Q: The target is a CBM-cenC domain-containing protein from Chengkuizengella.

Target sequence: MKYNYIKKRDYSFTGREILKSRNDLTNWRYWCTDSKVETNVETTPMGDVLEVTKVTPRRLNSILFQNIKMNPKNKKLKFSIWLKADRPHIATIKIQTMNSSESNTSDSIKVTNEWSYYKVTNKFLKDNEVITVVLWPGGFNGTSDAVYAWGASLVQI

Starting minibinder: MKYIKEDLYVAIMTIGGKNPKVVKLAKEFIKSDDLDEMREIFRKIAAEDGKFSEADFDFNEMEAN

This is the structural model for those sequences.
């Protein structure tokens, strides 16, 4: 039955983790020379293992990202991540097609010295080949303050 | 880490992708195979959007493929 076959293939992404490297952001792609990315620097938000990545941007436009080969048409996707910072500031996270023709940005997330969970969701309507998730520690506010990151996730909802 | 052209394209589109002039320049950038041409296009992008600077990236760190 054609409907069941298509639905089963699409459901391989429903609730299933799409990101390859969730905790170790040293495996992410990044922009801006000399940004410092250090993994295993702190225990998780649960206090158990050393799995936290610290991202110290050297310039205001330092971003980290993953490109995921997939067609997002007619899918609602959620990018989420746990963040904290030594110095409270505004950071940015984004989910987008690689060419940013469809995207959603959370550019008012307040990162504090306590772990918090942040998310951004988008319903994609058009064919595309790549979904990109972005962590931008300084965001549009132009700071170079460091963030601690853990538990990055991309799922279909 | 060595950069590939797609890395810079993601950064350009993420940071400046709401500016139509930046988007047009980014499309020229992704099509170029010449580092000097890419550097010149990036200068034009920085002129259109002050969030970009030539100091943000050393084009000599681009991967050759």
């Amino acid at each position: 039955m054609k409907y069941n076959y298509i639905k089963k293939r699409d459901y391989s992404f429903t609730g299933r983790e799409i990101l390859k490297s969730r905790n170790d952001l040293t495996n992410w792609r990044y922009w801006c020379t000399d940004s410092k990315v250090e993994t295993n620097v702190e225990t998780t938000p649960m206090g158990d293992v050393l799995e936290v990545t610290k991202v110290t941007p050297r310039r205001l436009n330092s971003i980290l990202f993953q490109n995921i080969k997939m067609n997002p048409k007619n899918k609602k996707l959620k990018f989420s991540i746990w963040l904290k910072a030594d110095r409270p500031h505004i950071a940015t996270i984004k989910i987008q097609t690689m060419n940013s023709s469809e995207s959603n940005t959370s550019d008012s997330i307040k990162v504090t010295n306590e772990w918090s969970y942040y998310k951004v969701t988008n319903k994609f309507l058009k064919d595309n080949e790549v979904i990109t998730v972005v962590l931008w520690p300084g965001g549009f506010n132009g700071t170079s303050d460091a963030v601690y990151a853990w538990g990055a996730s991309l799922v279909q909802i | 880490m060595k950069y590939i052209k797609e890395d810079l394209y993601v950064a350009i589109m993420t940071i400046g992708g709401k500016n139509p002039k930046v988007v047009k320049l980014a499309k020229e950038f992704i099509k170029s195979d010449d580092l000097d041409e890419m550097r010149e296009i990036f200068r034009k992008i920085a002129a259109e959007d002050g969030k970009f600077s030539e100091a943000d990236f050393d084009f000599n760190e681009m991967e050759a493929n």

A: All structures and binding changes here come from computational predictions, not measurements.

Q: What happens with D7N, K51P and D58E in the binder?

A: The candidate is a poorer predicted binder, with no reliable pose. In the parent, D7 in helix 1 forms a salt bridge with target R29, loop residue K51 contacts target N61 and F140, and D58 in helix 4 grazes target T33. Losing the charge pair may matter, but the swaps are not separated.

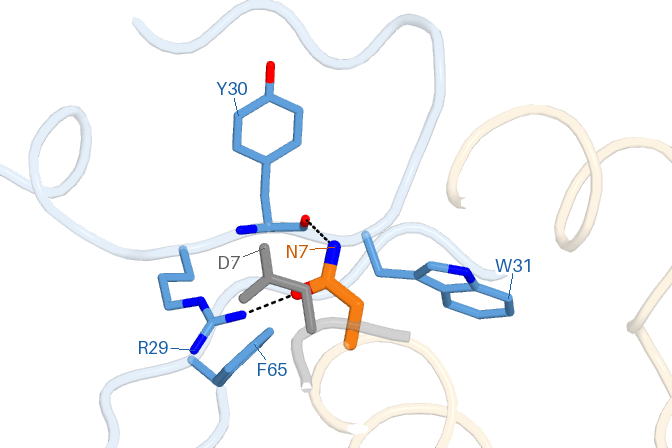
D7N beside target R29, Y30, W31 and F65, with the old side chain gray, the new one orange and target residues blue. Here and below, any dashes link polar atoms that lie close in one sampled model; only those that persist from model to model count as bonds in the text.

Q: And F57K, in helix 4?

A: It is predicted to strengthen binding. Phenylalanine rested against target W31; lysine instead forms a salt bridge with target D34, which plausibly outweighs lying near the positive R59. Binder Y3 also gains hydrogen bonds to the target backbone. This becomes the parent.

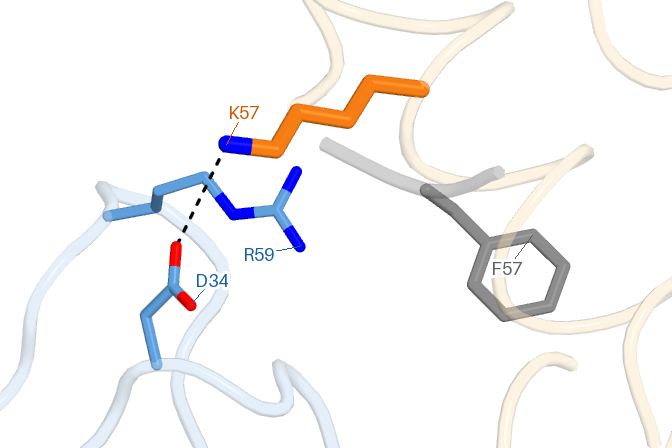
F57K with target D34 and R59, the old binder laid onto the new pose.

Q: What does E54N do in the loop?

A: The swap is computed to be unfavorable. Glutamate formed a salt bridge with target R59, which neutral asparagine only brushes, so that pairing appears useful in this parent.

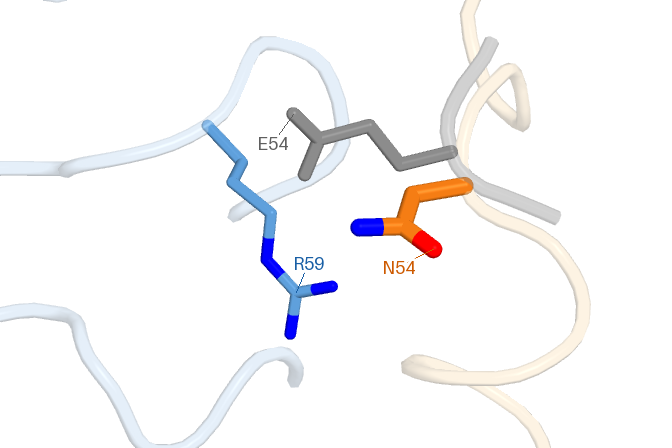
E54N beside target R59.

Q: How about T14I, in helix 1?

A: Predicted binding is essentially unchanged, and the parent stays. Isoleucine keeps threonine's contacts with target I63 and V134 and reaches F65, but a salt bridge between binder K18 and target D107 disappears. Gains and losses may cancel.

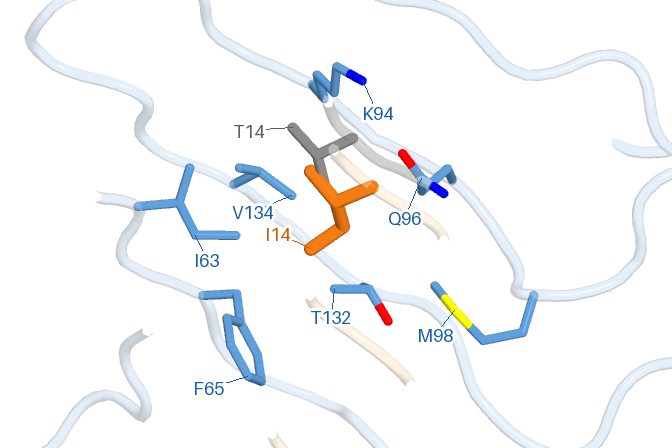
T14I among target I63, F65, K94 and V134.

Q: Y3E, D7N and F52K together?

A: They are predicted to weaken binding greatly, leaving the pose uncertain. The swaps remove a ring lying along target Y30 to T33, the charge paired with target R29, and a loop ring against target N61. No single one can be blamed.

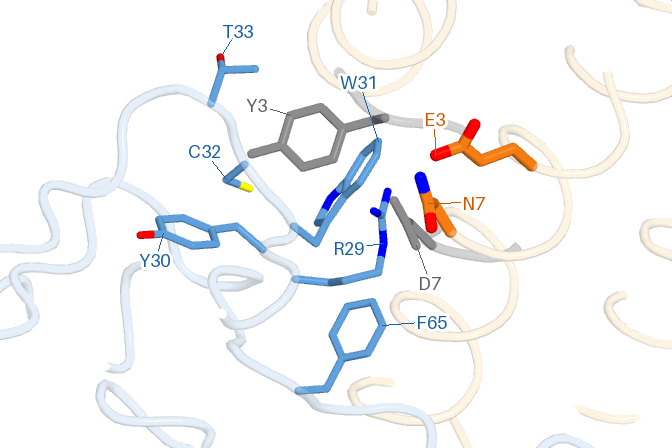
Y3E and D7N near target R29, Y30 and W31, the variant laid onto the earlier design's pose.

Q: What about Y3F, in helix 1?

A: This is a poorer predicted binder. The ring still meets target Y30, W31 and T33, but the hydrogen bonds to the backbone of C32 and T33 are gone. A ring here seems to benefit from tyrosine's hydroxyl.

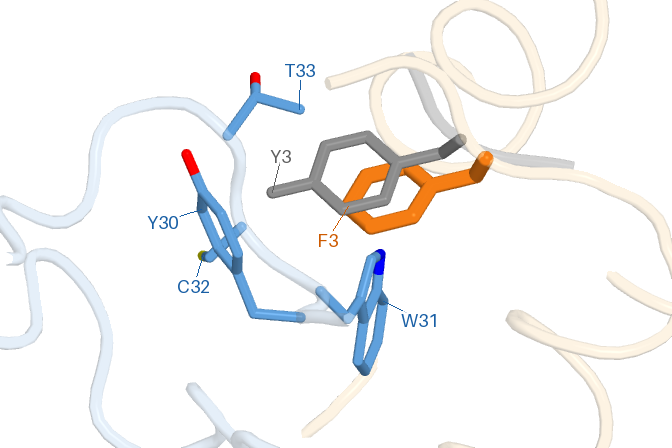
Y3F beside target Y30, W31, C32 and T33.

Q: How do F52M, E54A and E61A fare?

A: The combination is computed to be strongly unfavorable. Methionine loses the ring's contact with target N61. Both alanines give up salt bridges to target R59, and A61, in helix 4, also loses a hydrogen bond to target T33. Stripping acids from around an arginine is a plausible cost.

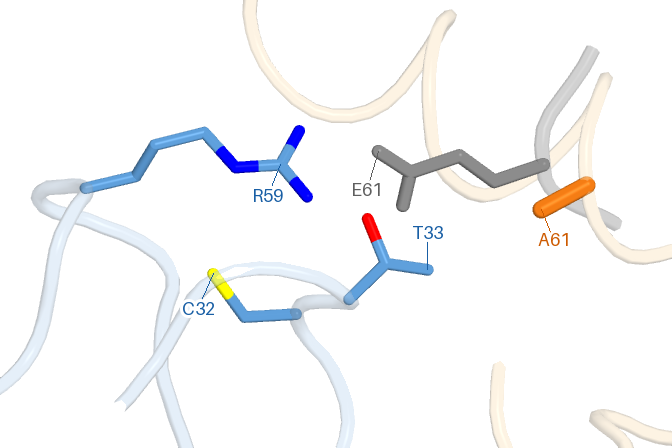
E61A near target C32, T33 and R59.

Q: And L8V, Y9Q and A11I, all in helix 1?

A: Predicted binding weakens. Position 8 still touches target W31 and position 9 target M98, while I11 adds target F65 to alanine's W31 and I63. A few contacts shift elsewhere, but none clearly explains the result.

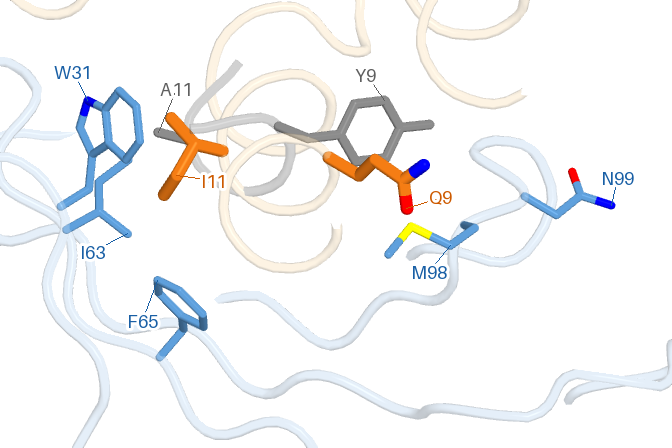
A11I and Y9Q near target W31, I63, F65 and M98.

Q: What does D7H do?

A: It gives a far poorer predicted binder, without a dependable pose. Aspartate paired with target R29 and lay against F65; histidine is bulkier and lacks the negative charge. This isolated swap suggests that the salt bridge anchors helix 1.

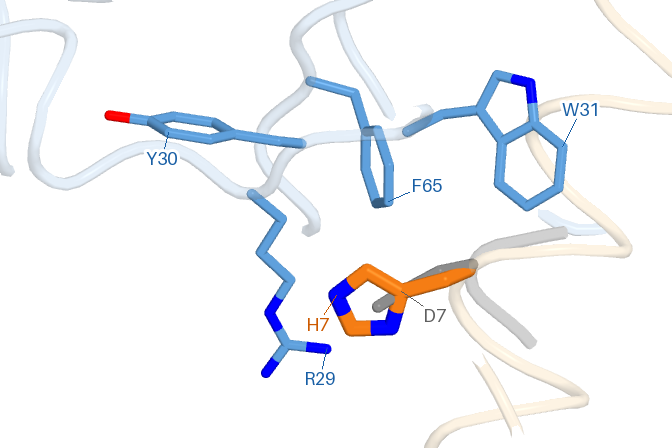
D7H beside target R29, Y30, W31 and F65.

Q: I15V, F52I and D58E?

A: These are computed to be unfavorable. V15, in helix 1, retains target N61 and W136, and E58 retains target W31, R59 and N61. I52 only skims N61, where phenylalanine made firmer contact, making it a suspect.

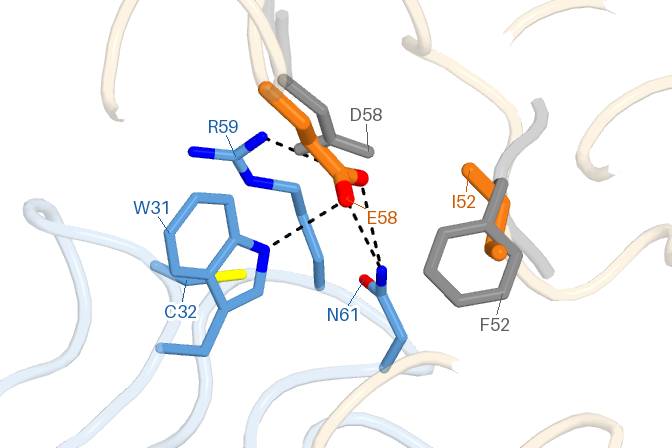
D58E and F52I near target W31, R59 and N61.

Q: What comes of S53F, in the loop?

A: The swap is predicted to strengthen binding and is carried forward. Serine had no lasting target contact, and phenylalanine merely grazes target N61. However, binder F52 now nestles against target L60 and W136 and makes a backbone hydrogen bond to N61. The benefit may come indirectly, from a reshaped loop.

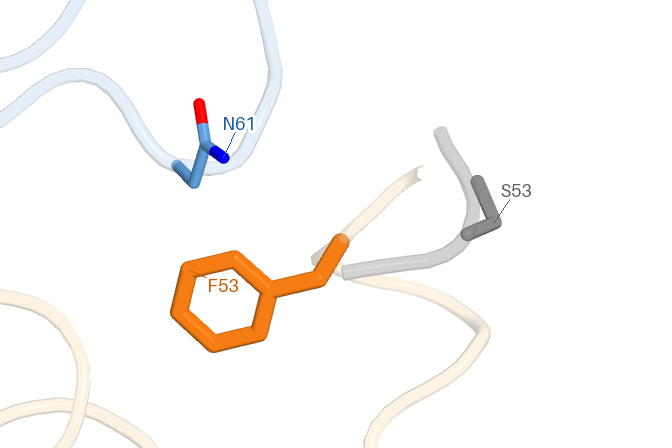
S53F near target N61, the old binder laid onto the new pose.

Q: And L8I, F52Y and E61N?

A: The candidate is a much poorer predicted binder. I8 keeps target W31, and Y52 keeps phenylalanine's contacts while adding a hydrogen bond to the backbone of target N141. Position 61, though, loses target W31, T33 and the R59 salt bridge. That is the likeliest cause, although it is not isolated.

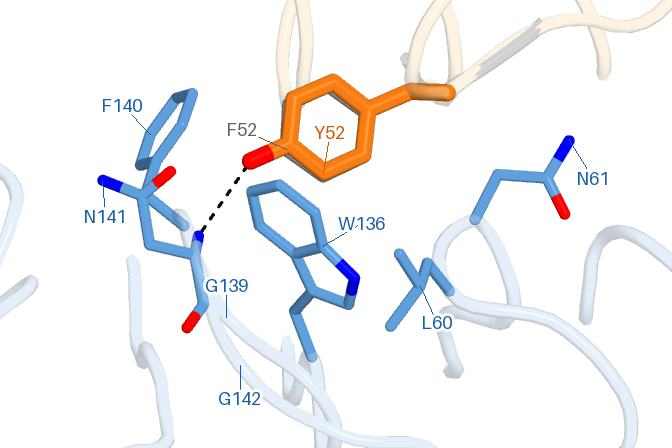
F52Y among target L60, N61, W136, F140 and N141.

Q: What about F52I alone?

A: It is predicted to weaken binding. Isoleucine keeps the backbone hydrogen bond to target N61 but loses L60, W136 and F140. A broad ring probably suits this aromatic patch better than a short, branched chain.

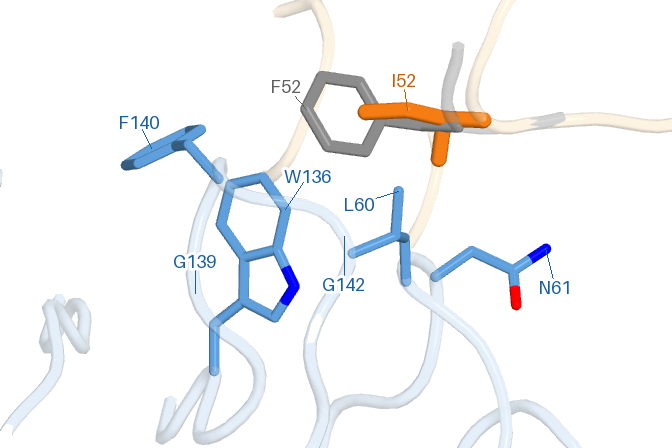
F52I beside target L60, N61, W136 and F140.

Q: Y3V, D7W and V10L, in helix 1?

A: Together they are computed to be very unfavorable. V3 loses tyrosine's hold on target Y30 to T33, and W7 touches target R29 but cannot form a salt bridge. L10 adds target Q96 and T132 to F65 and M98, apparently without compensating.

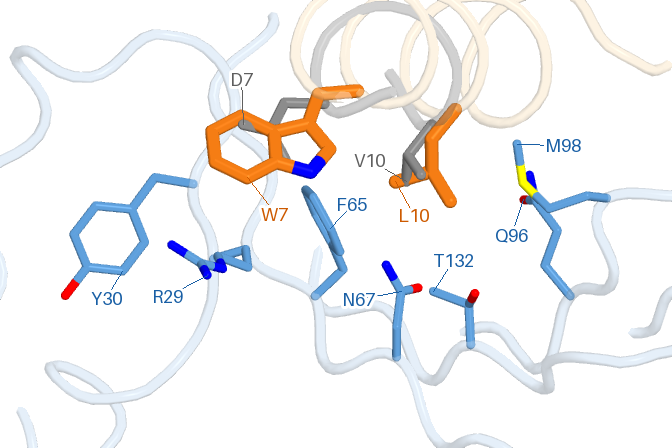
V10L and D7W near target R29, F65, Q96, M98 and T132.

Q: How about Y3E, E54N and M62F?

A: This is a better predicted binder and becomes the parent. E3 trades tyrosine's contacts for target R29, binder E6 gains a salt bridge to that arginine, and binder I4 meets target W31. N54 loses a faint contact with target R59, so unlike earlier it has no salt bridge to give up. F62, in helix 4, touches W31 less than methionine did. The rearranged start of helix 1 may explain the gain, but credit belongs to the set.

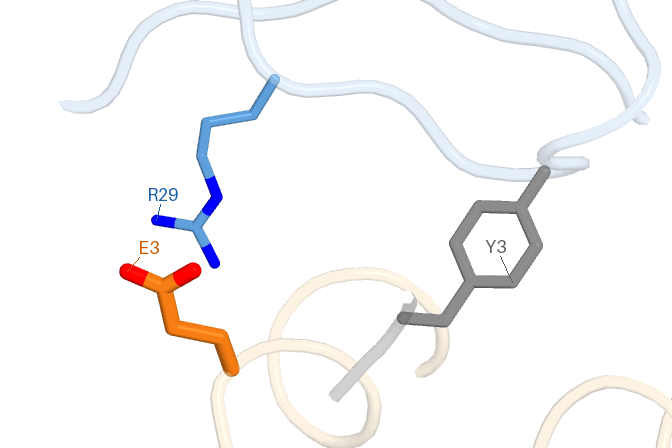
Y3E beside target R29, the old binder laid onto the new pose.

Q: What does F52I do in this parent?

A: Predicted binding weakens sharply. Isoleucine still reaches target L60, W136 and F140, but the backbone hydrogen bond to N61 goes, as does binder K51's bond to the F140 backbone. The ring may help hold the loop in place.

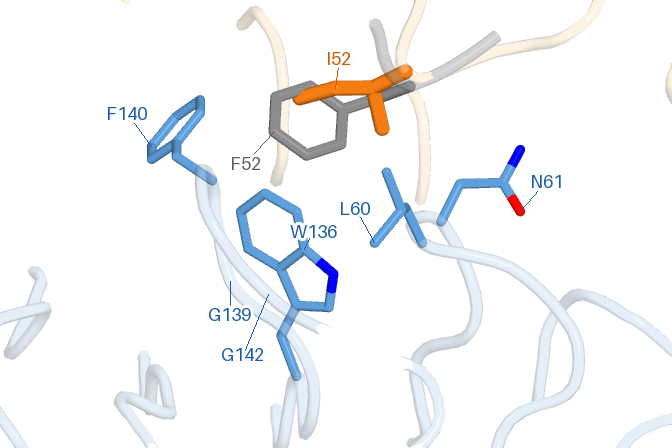
F52I among target L60, N61, W136 and F140.

Q: And I4R, T14I and F62M?

A: They are computed to be favorable, and all are carried forward. R4, in helix 1, keeps target W31 and adds a hydrogen bond to the Y30 backbone, despite the positive R29 nearby. I14 extends nonpolar contact from target V134 to I63, F65 and K94. The restored M62, like phenylalanine, only brushes W31. T14I alone made little difference earlier, so the gain may depend on its companions or the newer parent.

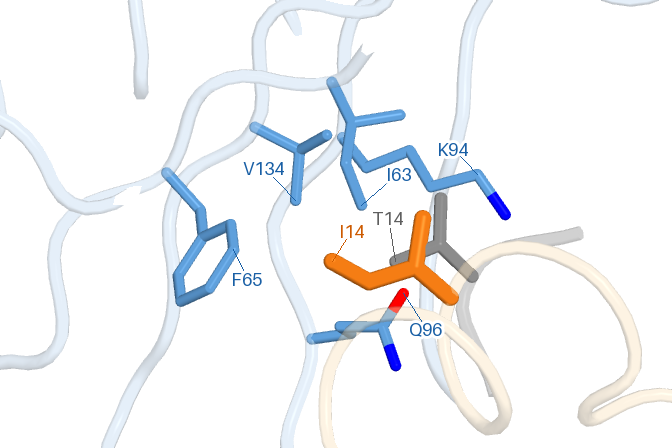
T14I among target I63, F65, K94 and V134.

Q: What happens with L8K, N54D and E61K?

A: They are predicted to weaken binding severely, and no trustworthy pose emerges. Lysines replace a leucine against target W31 and a glutamate hydrogen-bonded to target T33, while position 54 only grazed target R59. Positive charge may suit those first two sites poorly, though neither swap is isolated.

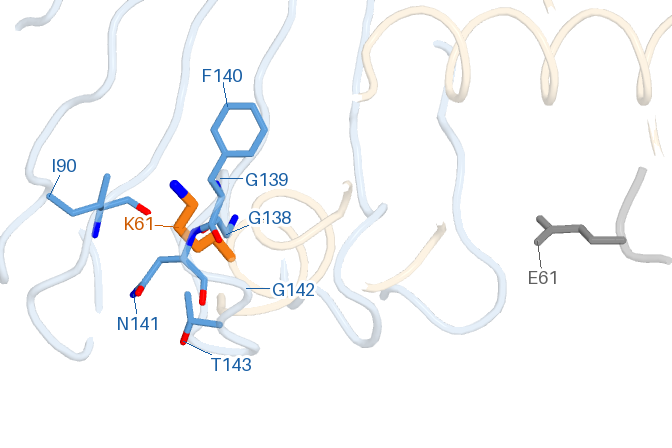
E61K with target G139, F140 and N141, the variant laid onto the earlier design's pose.

Q: D7M, A11L and I14Y?

A: The result is a far poorer predicted binder with an unresolved pose. Methionine cannot keep the salt bridge to target R29, and the larger side chains at 11 and 14 may crowd the surface around target I63.

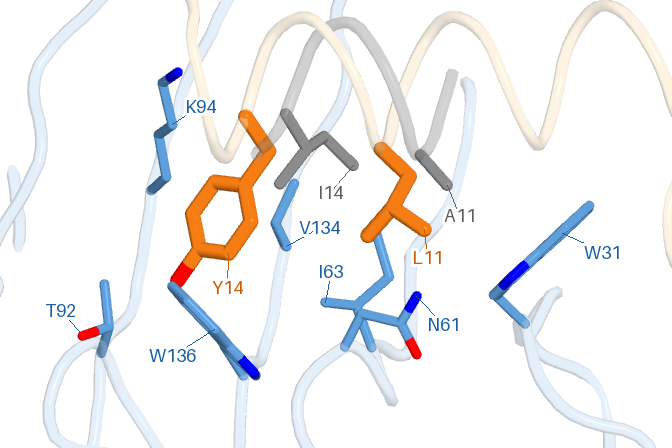
I14Y and A11L near target W31, I63, K94, V134 and W136.

Q: Which design is best overall?

A: The one carrying Y3E, I4R, T14I, S53F, E54N and F57K. It is a far better predicted binder than the start, with a confidently modelled interface.

Final sequence: MKERKEDLYVAIMIIGGKNPKVVKLAKEFIKSDDLDEMREIFRKIAAEDGKFFNADKDFNEMEAN

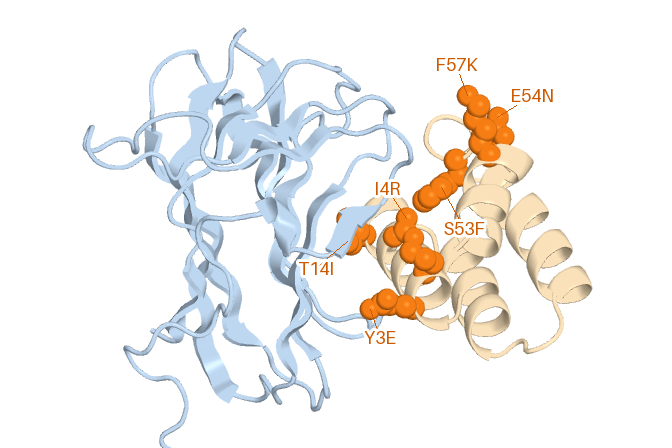
The final complex, with the target pale blue, the binder pale orange and side chains that differ from the start as orange spheres.

Q: What does this target want from a binder?

A: The predictions favor an acid facing target R29. Binder D7 supplies it, joined by E3 in the final design, and every candidate replacing D7 is a poorer predicted binder. Along helix 1, they favor nonpolar L8, V10, A11, I14 and I15 across target W31, I63, F65, M98, V134 and W136, with no clear reward for extra bulk at 10 or 11.

In the loop, they favor phenylalanine at 52 against target L60, W136 and F140, apparently helped by F53. In helix 4, they favor lysine over phenylalanine at 57, and keeping the acids D58 and E61, which together engage target W31, T33, R59 and N61, though the evidence for those acids comes from combined swaps.

They argue against removing the charge at 7, putting a branched chain at 52, or giving up E61's hydrogen bonds. Positions 3 and 54 appear to depend on their surroundings, so swaps there need judging in each parent.